# Substitutions in a nanobody designed against a DUF3109 domain-containing protein

The target was a DUF3109 domain-containing protein from the Bacteroidota/Chlorobiota group.

Target sequence: MFTIAEIEVHQSIAETKFSCDLNACKGACCTFPGGRGAPLQDDEVQEIQEAFPFIKEYLPERHRSVIDQFGLVDGESGYYATQCIDGKACVFVYYDNDIAKCSFERAYYEKKISWQKPLSCHLFPIRIGRTENNGKEIHFEYFSECAPALDKGKNENIALNHFVSTPLERAFGKEWTEELNKRIETVQ

Starting nanobody, numbered sequentially rather than by an antibody scheme: AVQLQASGGGFVQPGGSLRLSCAASGFTFRLYSMGWFRQAPGKEREFVSAINPRGGSTYYADSVKGRFTISRDNSKNTVYLQMNSLRAEDTATYYCAAKPFFVGNIASLKSYSYWGQGTQVTVSS

In silico complex, binder last:
Amino acid sequence: MFTIAEIEVHQSIAETKFSCDLNACKGACCTFPGGRGAPLQDDEVQEIQEAFPFIKEYLPERHRSVIDQFGLVDGESGYYATQCIDGKACVFVYYDNDIAKCSFERAYYEKKISWQKPLSCHLFPIRIGRTENNGKEIHFEYFSECAPALDKGKNENIALNHFVSTPLERAFGKEWTEELNKRIETVQ
Amino acid sequence: AVQLQASGGGFVQPGGSLRLSCAASGFTFRLYSMGWFRQAPGKEREFVSAINPRGGSTYYADSVKGRFTISRDNSKNTVYLQMNSLRAEDTATYYCAAKPFFVGNIASLKSYSYWGQGTQVTVSS
């Protein structure tokens, strides 16, 4: 583990090759069982509310019914997460040939909205946690559903920090991310 | 100041009809789900019906499904409950309430931020 600007970085981030293979995993990160959806920062609740009119038409009717009944998000300030279907799929998922995809990301690529997806989803498989002193740490979290992504990353020689460079810059800034990349390149 | 003014209650014979109205002010009505709840003497307040902000989706307690119809008019900031085929067990004070759309169970009292004073419905046997 090493530290960049008071953010603790687990060594697994430096050692991992990773590239998503949606045909193999079918978007499993959007459908993990666990009872709650993607963690949200409080300001992301407003982003979701503003984006919803543009994405609701992509959603299956069951997902729209859950939203009407239970809302866009679960929880309260400091503890919001996206709403889920039966404790599994995020409510904002739609399916394209059985691949779970994010409706916000679709609207983003179609240029209907300027906010791409929840930061926690964007950083996946990097997870942000809290240290004992309420500081930030980041780590790679292994999920068996992403085994094909590990294989693809190894085969294509794609380092995890490069695969998620855009969301890392979104989360911690460009200068922080450049320093991370330099530290990882020195180790390899 | 937020106000929800429920009206339209009264006495009616079994099998009769009433239309309740709830006029809203002091908040952005079109951004809220609206609900009707009722409370009979000695009973807990219970869910009756709800409608999403645009009026396209409606929800009903099983006890009123097929007899009651909720609607809203966003140009008048008003939600309605058309009550047909009324029964003695429908006797209660009826309350309208508003829930922010983005969070909370539409059938749960705890999810509703604003409440009206209620209007009495009495179905005489």

All structures and outcomes here were computed predictions, with no affinity measured.

## Trial 1: p.Phe102Trp

The CDR3 substitution p.Phe102Trp gave a large predicted loss against the starting design. The binder's Phe102 had nestled against target Val45, Gln49, Leu72, Val73 and Tyr80, making backbone hydrogen bonds with Leu72 and Val73. The variant could not be placed reliably, perhaps because the larger indole ring did not fit.

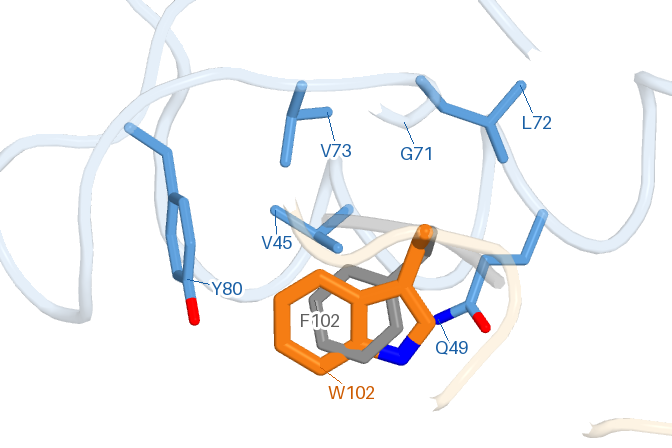
The p.Phe102Trp variant is overlaid on the earlier pose, with the old side chain gray, the new one orange, and target residues including Val45, Leu72 and Val73 blue. Here and below, any dashes link polar atoms that lie close in one sampled model; the text goes by what most predictions agree on, which may be fewer bonds.

## Trial 2: p.Tyr59Val and p.Phe102Trp

Combining p.Tyr59Val in CDR2 with p.Phe102Trp had a strongly negative predicted effect. The binder's Tyr59 had rested against target Asp68 and Gln69, but no dependable pose showed what valine did there. Since tryptophan alone had already been costly, valine's contribution remained unknown.

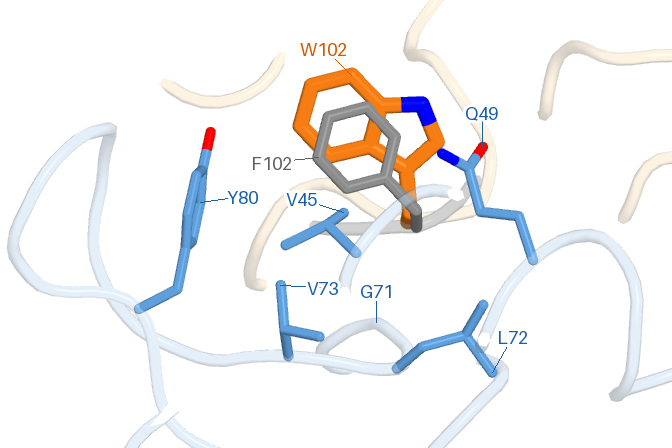
Superimposed on the earlier pose, p.Phe102Trp appears with target Gln49, Leu72 and Tyr80.

## Trial 3: p.Phe101Gln

A large predicted loss followed p.Phe101Gln in CDR3. The original ring had lain against target Phe52, Ile67 and Leu72, and the variant had no convincing placement. A polar amide was probably a poor cover for this hydrophobic patch, which offered little to replace its hydrogen bonds with water.

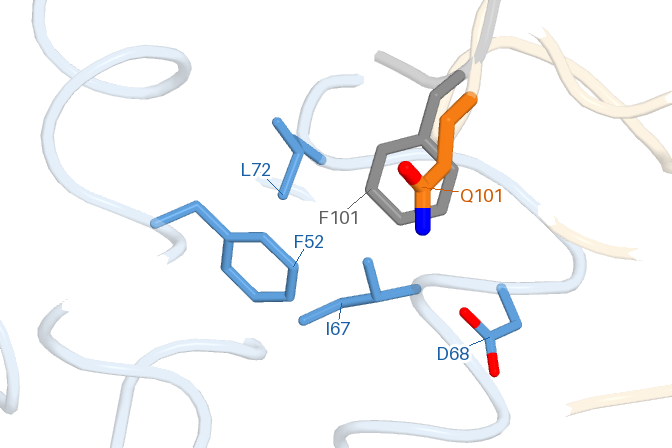
The p.Phe101Gln variant is laid onto the earlier pose beside target Phe52, Ile67 and Leu72.

## Trial 4: p.Phe101Leu and p.Asn105Gln

For the CDR3 pair p.Phe101Leu and p.Asn105Gln, the predicted effect was sharply negative. The binder's Phe101 had covered the hydrophobic patch while Asn105 touched target Phe70; afterward, the pose was uncertain. Leucine may have lacked the ring's broad, flat surface, although the longer amide at 105 could also have contributed.

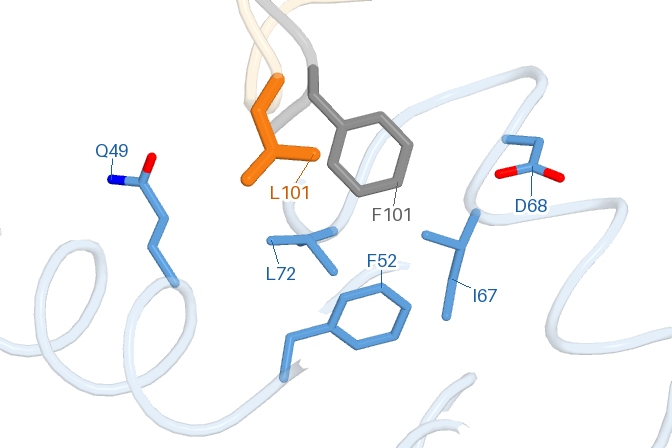
An overlay on the earlier pose shows p.Phe101Leu near target Phe52, Ile67 and Leu72.

## Trial 5: p.Phe102Leu and p.Ile106Leu

Together, p.Phe102Leu and p.Ile106Leu in CDR3 produced a large predicted loss. The binder's Phe102 had filled the site around target Val45 and Leu72, while Ile106 met target Gln69 through packing and a backbone hydrogen bond. No trustworthy pose emerged, suggesting that preserving hydrophobicity was not enough when both shapes changed.

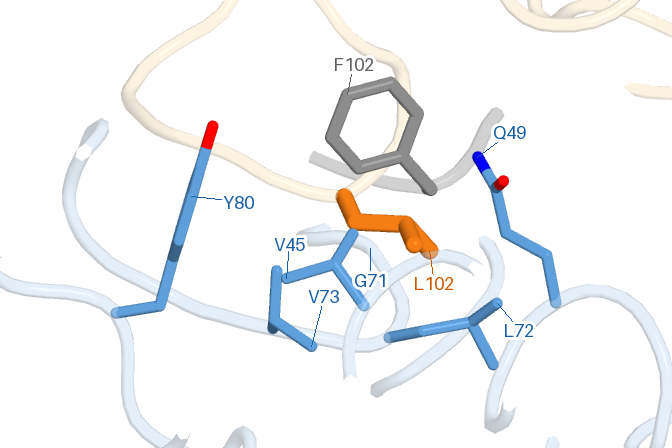
The p.Phe102Leu substitution is shown among target Val45, Gln49, Leu72 and Val73.

## Trial 6: p.Val103Leu

The predicted effect of p.Val103Leu in CDR3 was positive. Valine had packed only against target Val73, whereas leucine also reached Asp74 and Tyr80, so its extra length plausibly covered more surface. Nearby, binder Phe101 gained contact with target Asp68, and binder Phe102 gave up Tyr80. This variant replaced the start as the working design.

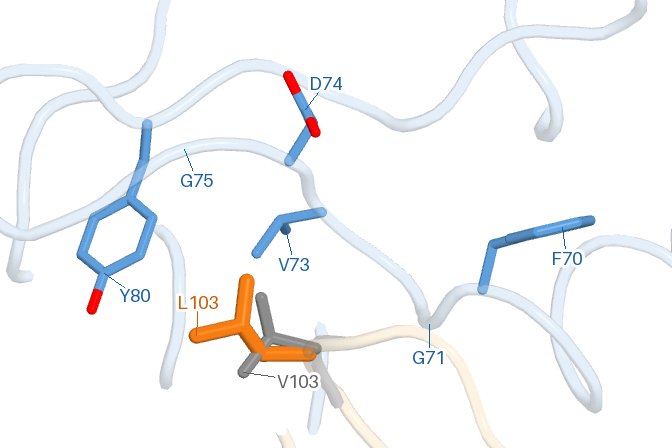
A close-up shows p.Val103Leu with target Val73, Asp74 and Tyr80.

## Trial 7: p.Arg54Asn and p.Ile106Val

Pairing p.Arg54Asn in CDR2 with p.Ile106Val brought a predicted loss against the working design. Asparagine removed a positive charge near target Lys56 and only grazed that residue, while valine kept isoleucine's contacts with target Gln69. Binder Tyr59 traded a hydrogen bond to target Asp68 for one to the Gln69 backbone, and binder Ser57 gained packing against Asp68. These mixed changes did not clearly explain the result.

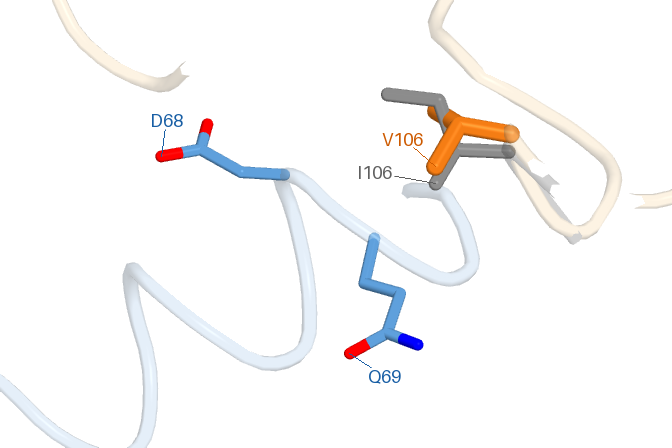
The p.Ile106Val substitution is drawn beside target Asp68 and Gln69.

## Trial 8: p.Phe102Gln and p.Gly104Thr

With p.Phe102Gln and p.Gly104Thr, both in CDR3, the predicted loss was large. Glutamine replaced a ring that had occupied a mostly hydrophobic site, and threonine added a branched side chain where glycine had hydrogen-bonded to the backbone of target Phe70. Either could have unsettled the loop, and the binder could not be positioned with confidence.

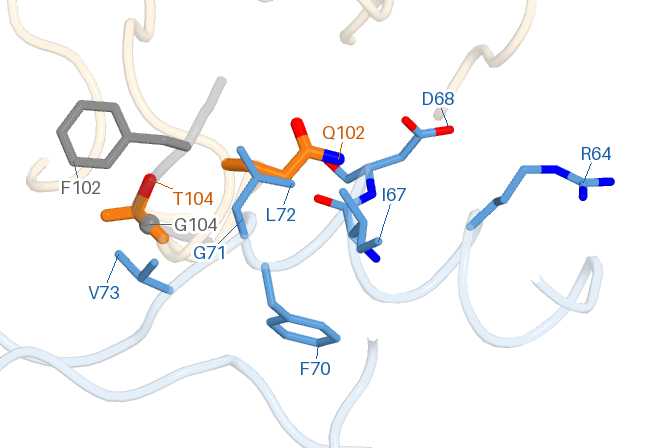
Both p.Phe102Gln and p.Gly104Thr are overlaid on the earlier pose near target Phe70, Gly71, Leu72 and Val73.

## Trial 9: p.Ser57Arg

In CDR2, p.Ser57Arg had a negative predicted effect. Serine had hydrogen-bonded to target Asp68; arginine formed salt bridges with target Glu61 and Asp68 and leaned against Ser65 and Asp68. However, binder Tyr59 lost both its hydrogen bond and its packing with Asp68. Salt bridges exposed to water often contribute little, and these may not have repaid the disruption next door.

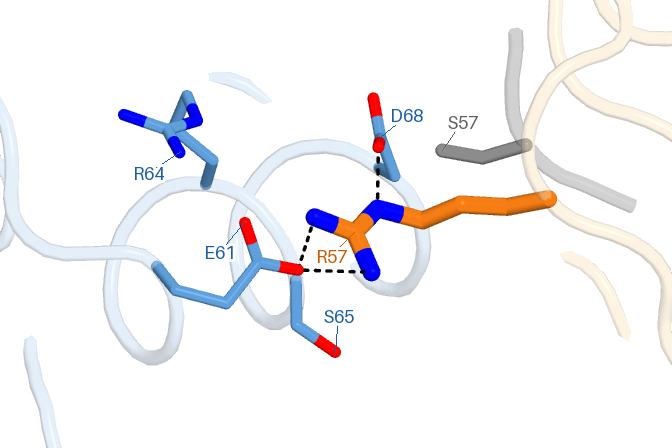
Target Glu61, Arg64, Ser65 and Asp68 are shown around p.Ser57Arg.

## Trial 10: p.Phe101Arg and p.Phe102Arg

The double substitution p.Phe101Arg and p.Phe102Arg caused a large predicted loss. Between them, the two rings had covered target Val45, Phe52, Ile67, Leu72 and Val73. No reliable complex was modelled, consistent with the cost of placing two charged groups against so much nonpolar surface.

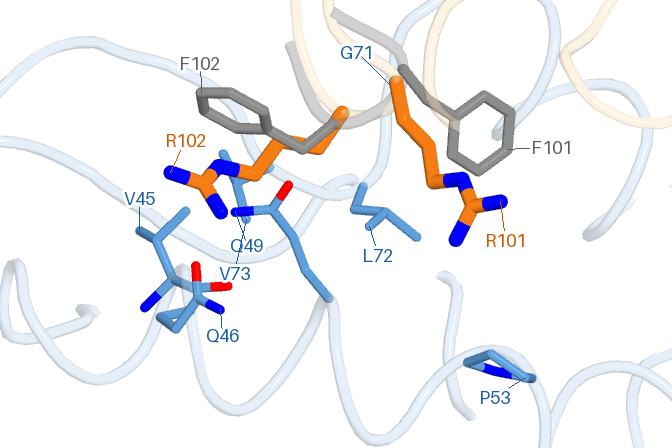
Laid onto the earlier pose, p.Phe101Arg and p.Phe102Arg appear with target Val45, Gln49, Leu72 and Val73.

## Trial 11: p.Arg30Thr and p.Ala107Arg

Introducing p.Arg30Thr in CDR1 and p.Ala107Arg in CDR3 yielded a predicted gain. Neither position touched the target consistently, before or after, so the contacts offered no explanation. A positive charge moved between loops without changing the net charge, and neither substitution could be credited separately. Both joined Leu103 in the working design.

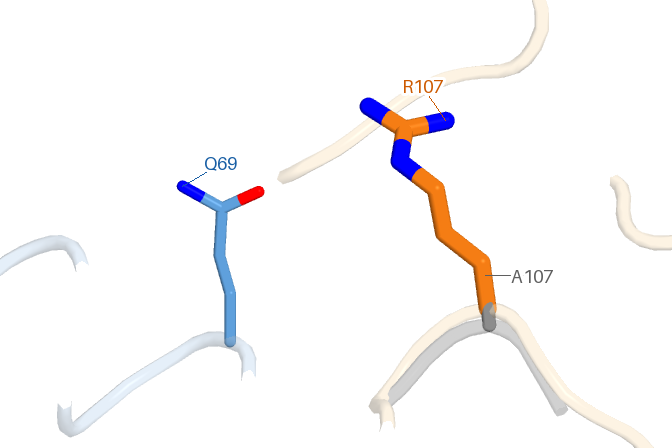
The p.Ala107Arg substitution is pictured with target Gln69.

## Trial 12: p.Tyr59Arg

The predicted effect of p.Tyr59Arg in CDR2 was strongly negative. Tyrosine had lain against target Asp68 and Gln69, whereas arginine only brushed Ser65 and Asp68, forming no salt bridge. The pose shifted, and binder Phe101 lost contact with Asp68, suggesting that the tyrosine ring had helped seat the nanobody.

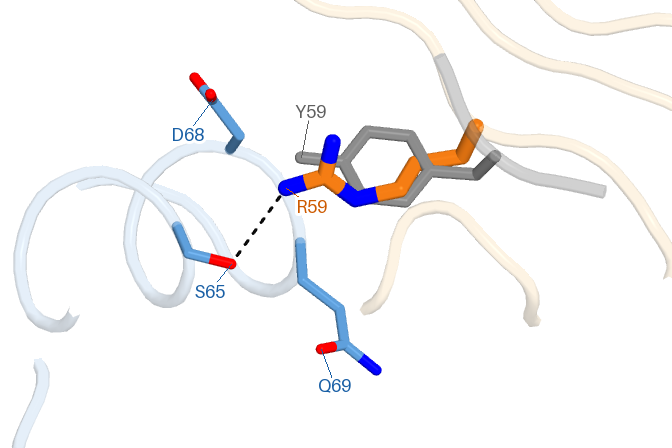
This view shows p.Tyr59Arg alongside target Ser65, Asp68 and Gln69.

## Trial 13: p.Gly104Ile

On its own, p.Gly104Ile led to a large predicted loss. Glycine had made a backbone hydrogen bond with target Phe70, and the variant's placement was unresolved. Glycine permits close approaches and backbone angles that other residues resist, and CDR3 may have depended on either property.

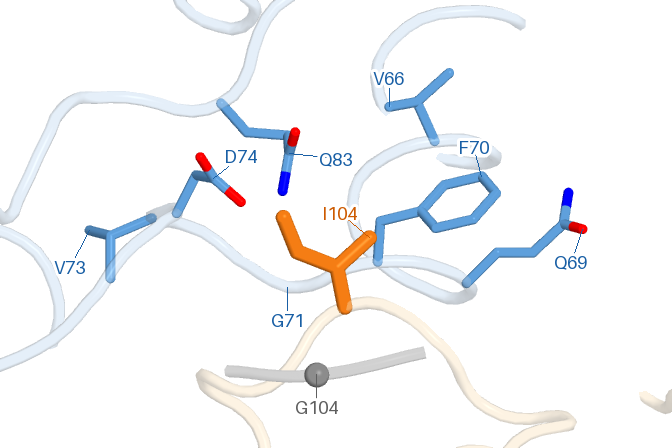
The p.Gly104Ile variant is superimposed on the earlier pose near target Gln69, Phe70 and Gly71.

## Trial 14: p.Asn52Phe and p.Leu103Ile

Making p.Asn52Phe in CDR2 alongside p.Leu103Ile had a sharply negative predicted effect. Binder Asn52 had packed against and hydrogen-bonded to target Asp68, while Leu103 had spanned target Val73, Asp74 and Tyr80. Phenylalanine's side chain could not supply that bond, and isoleucine branched closer to the backbone. With two changes and no credible pose, the cause stayed open.

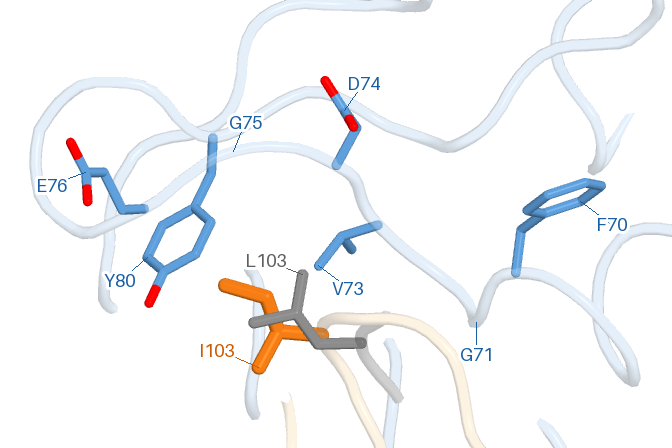
The p.Leu103Ile substitution appears beside target Val73, Asp74 and Tyr80.

## Trial 15: p.Phe101Tyr

For p.Phe101Tyr, the predicted effect was roughly neutral. Tyrosine kept the contacts with target Phe52, Ile67 and Asp68, added a hydrogen bond to Asp68 and lost the packing against Leu72. The retained ring apparently did most of the same job, with the other changes perhaps cancelling. The working design kept Phe101.

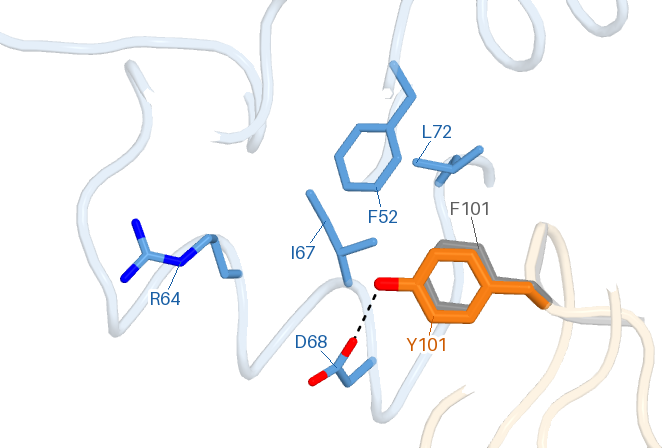
Target Phe52, Ile67, Asp68 and Leu72 are drawn around p.Phe101Tyr.

## Trial 16: p.Ser57Thr and p.Gly104Tyr

The combination of p.Ser57Thr and p.Gly104Tyr resulted in a large predicted loss. Serine had hydrogen-bonded to target Asp68 and glycine to the backbone of target Phe70, but the new pose was too uncertain to interpret. Because threonine retained a hydroxyl, losing glycine seemed the likelier cause, though this pair did not isolate it.

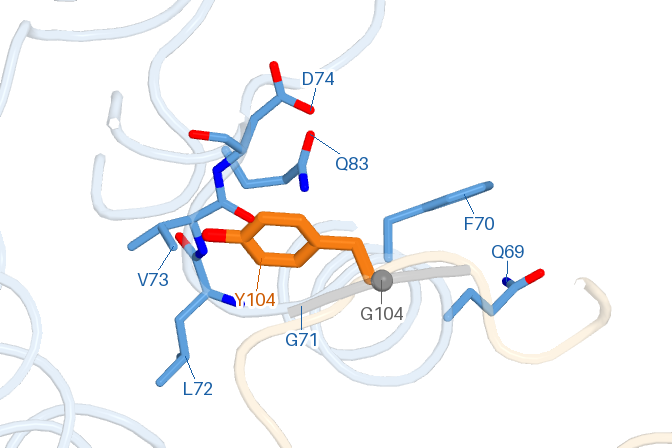
An overlay on the earlier pose places p.Gly104Tyr with target Phe70, Gly71 and Val73.

## Trial 17: p.Arg54Glu and p.Asn105Tyr

Together, p.Arg54Glu in CDR2 and p.Asn105Tyr in CDR3 gave a predicted gain. Arg54 had no stable target contact in the working design, whereas glutamate formed a salt bridge with target Lys56. Tyrosine, like asparagine before it, rested against target Phe70, but offered an aromatic surface. Charge pairing, ring packing or both may have helped, and both substitutions were carried forward.

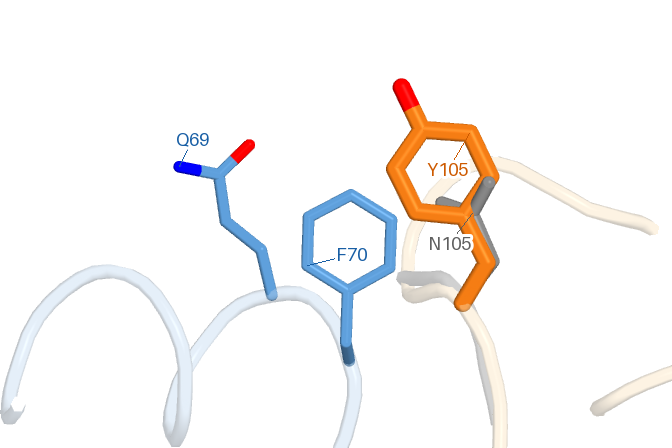
The p.Asn105Tyr substitution is shown next to target Gln69 and Phe70.

## Trial 18: p.Ser57Arg and p.Phe102Leu

When p.Ser57Arg was combined with p.Phe102Leu, the predicted effect was strongly negative. In place of serine's hydrogen bond, arginine again formed salt bridges with target Glu61 and Asp68, but also approached the target's positively charged Arg64. Leucine preserved phenylalanine's contacts and backbone hydrogen bonds, yet binder Leu103 lost target Asp74 and Tyr80. Repulsion and poorer neighboring packing may both have mattered, and neither substitution was kept.

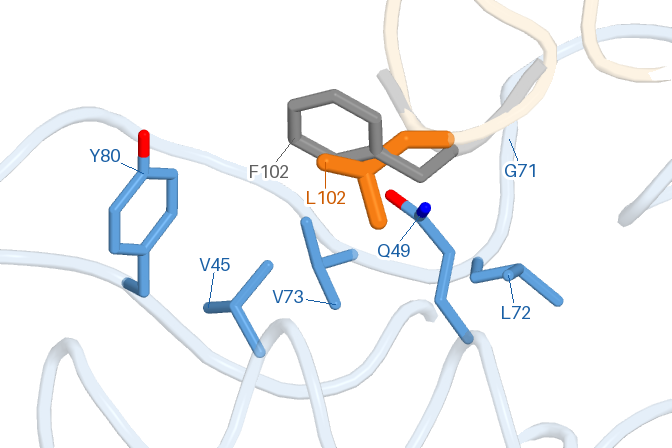
A close-up shows p.Phe102Leu with target Val45, Leu72, Val73 and Tyr80.

## The resulting design

The best design overall came from trial 17 and carried p.Arg30Thr, p.Arg54Glu, p.Val103Leu, p.Asn105Tyr and p.Ala107Arg. It showed a large predicted gain over the start, with a confidently modelled interface.

Final sequence: AVQLQASGGGFVQPGGSLRLSCAASGFTFTLYSMGWFRQAPGKEREFVSAINPEGGSTYYADSVKGRFTISRDNSKNTVYLQMNSLRAEDTATYYCAAKPFFLGYIRSLKSYSYWGQGTQVTVSS

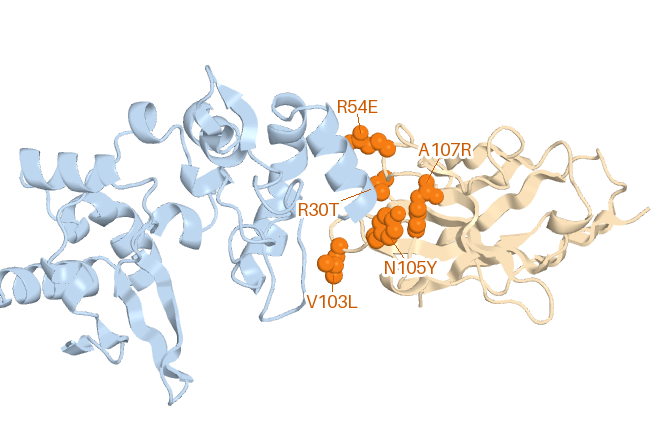
The whole final complex shows the target in pale blue, the binder in pale orange and the side chains that differ from the start as orange spheres.

## What this target wanted from a binder

The predictions favored a CDR3 that hydrogen-bonded along the backbone of target Gln69, Phe70, Leu72 and Val73 while covering the surrounding hydrophobic surface. On the binder, that meant phenylalanine or tyrosine at 101, phenylalanine at 102, leucine at 103 to reach target Asp74 and Tyr80, and glycine at 104. Binder Tyr105 and Ile106 continued the interface over target Phe70 and Gln69, although neither position was varied alone.

In CDR2, the favored arrangement had small hydrogen-bonding residues, Asn52 and Ser57, facing target Asp68, with the Tyr59 ring against target Gln69. An acidic residue at 54 complemented target Lys56, but its predicted benefit was inseparable from that of Tyr105. Binder Thr30 and Arg107 were favored as a pair, for no evident structural reason.

The predictions argued against glutamine at 101, a larger ring at 102, charges replacing both rings, and bulk at 104. They also disfavored arginine at 57 or 59, even with acidic target residues nearby: in both cases, another binder residue lost contact with the target.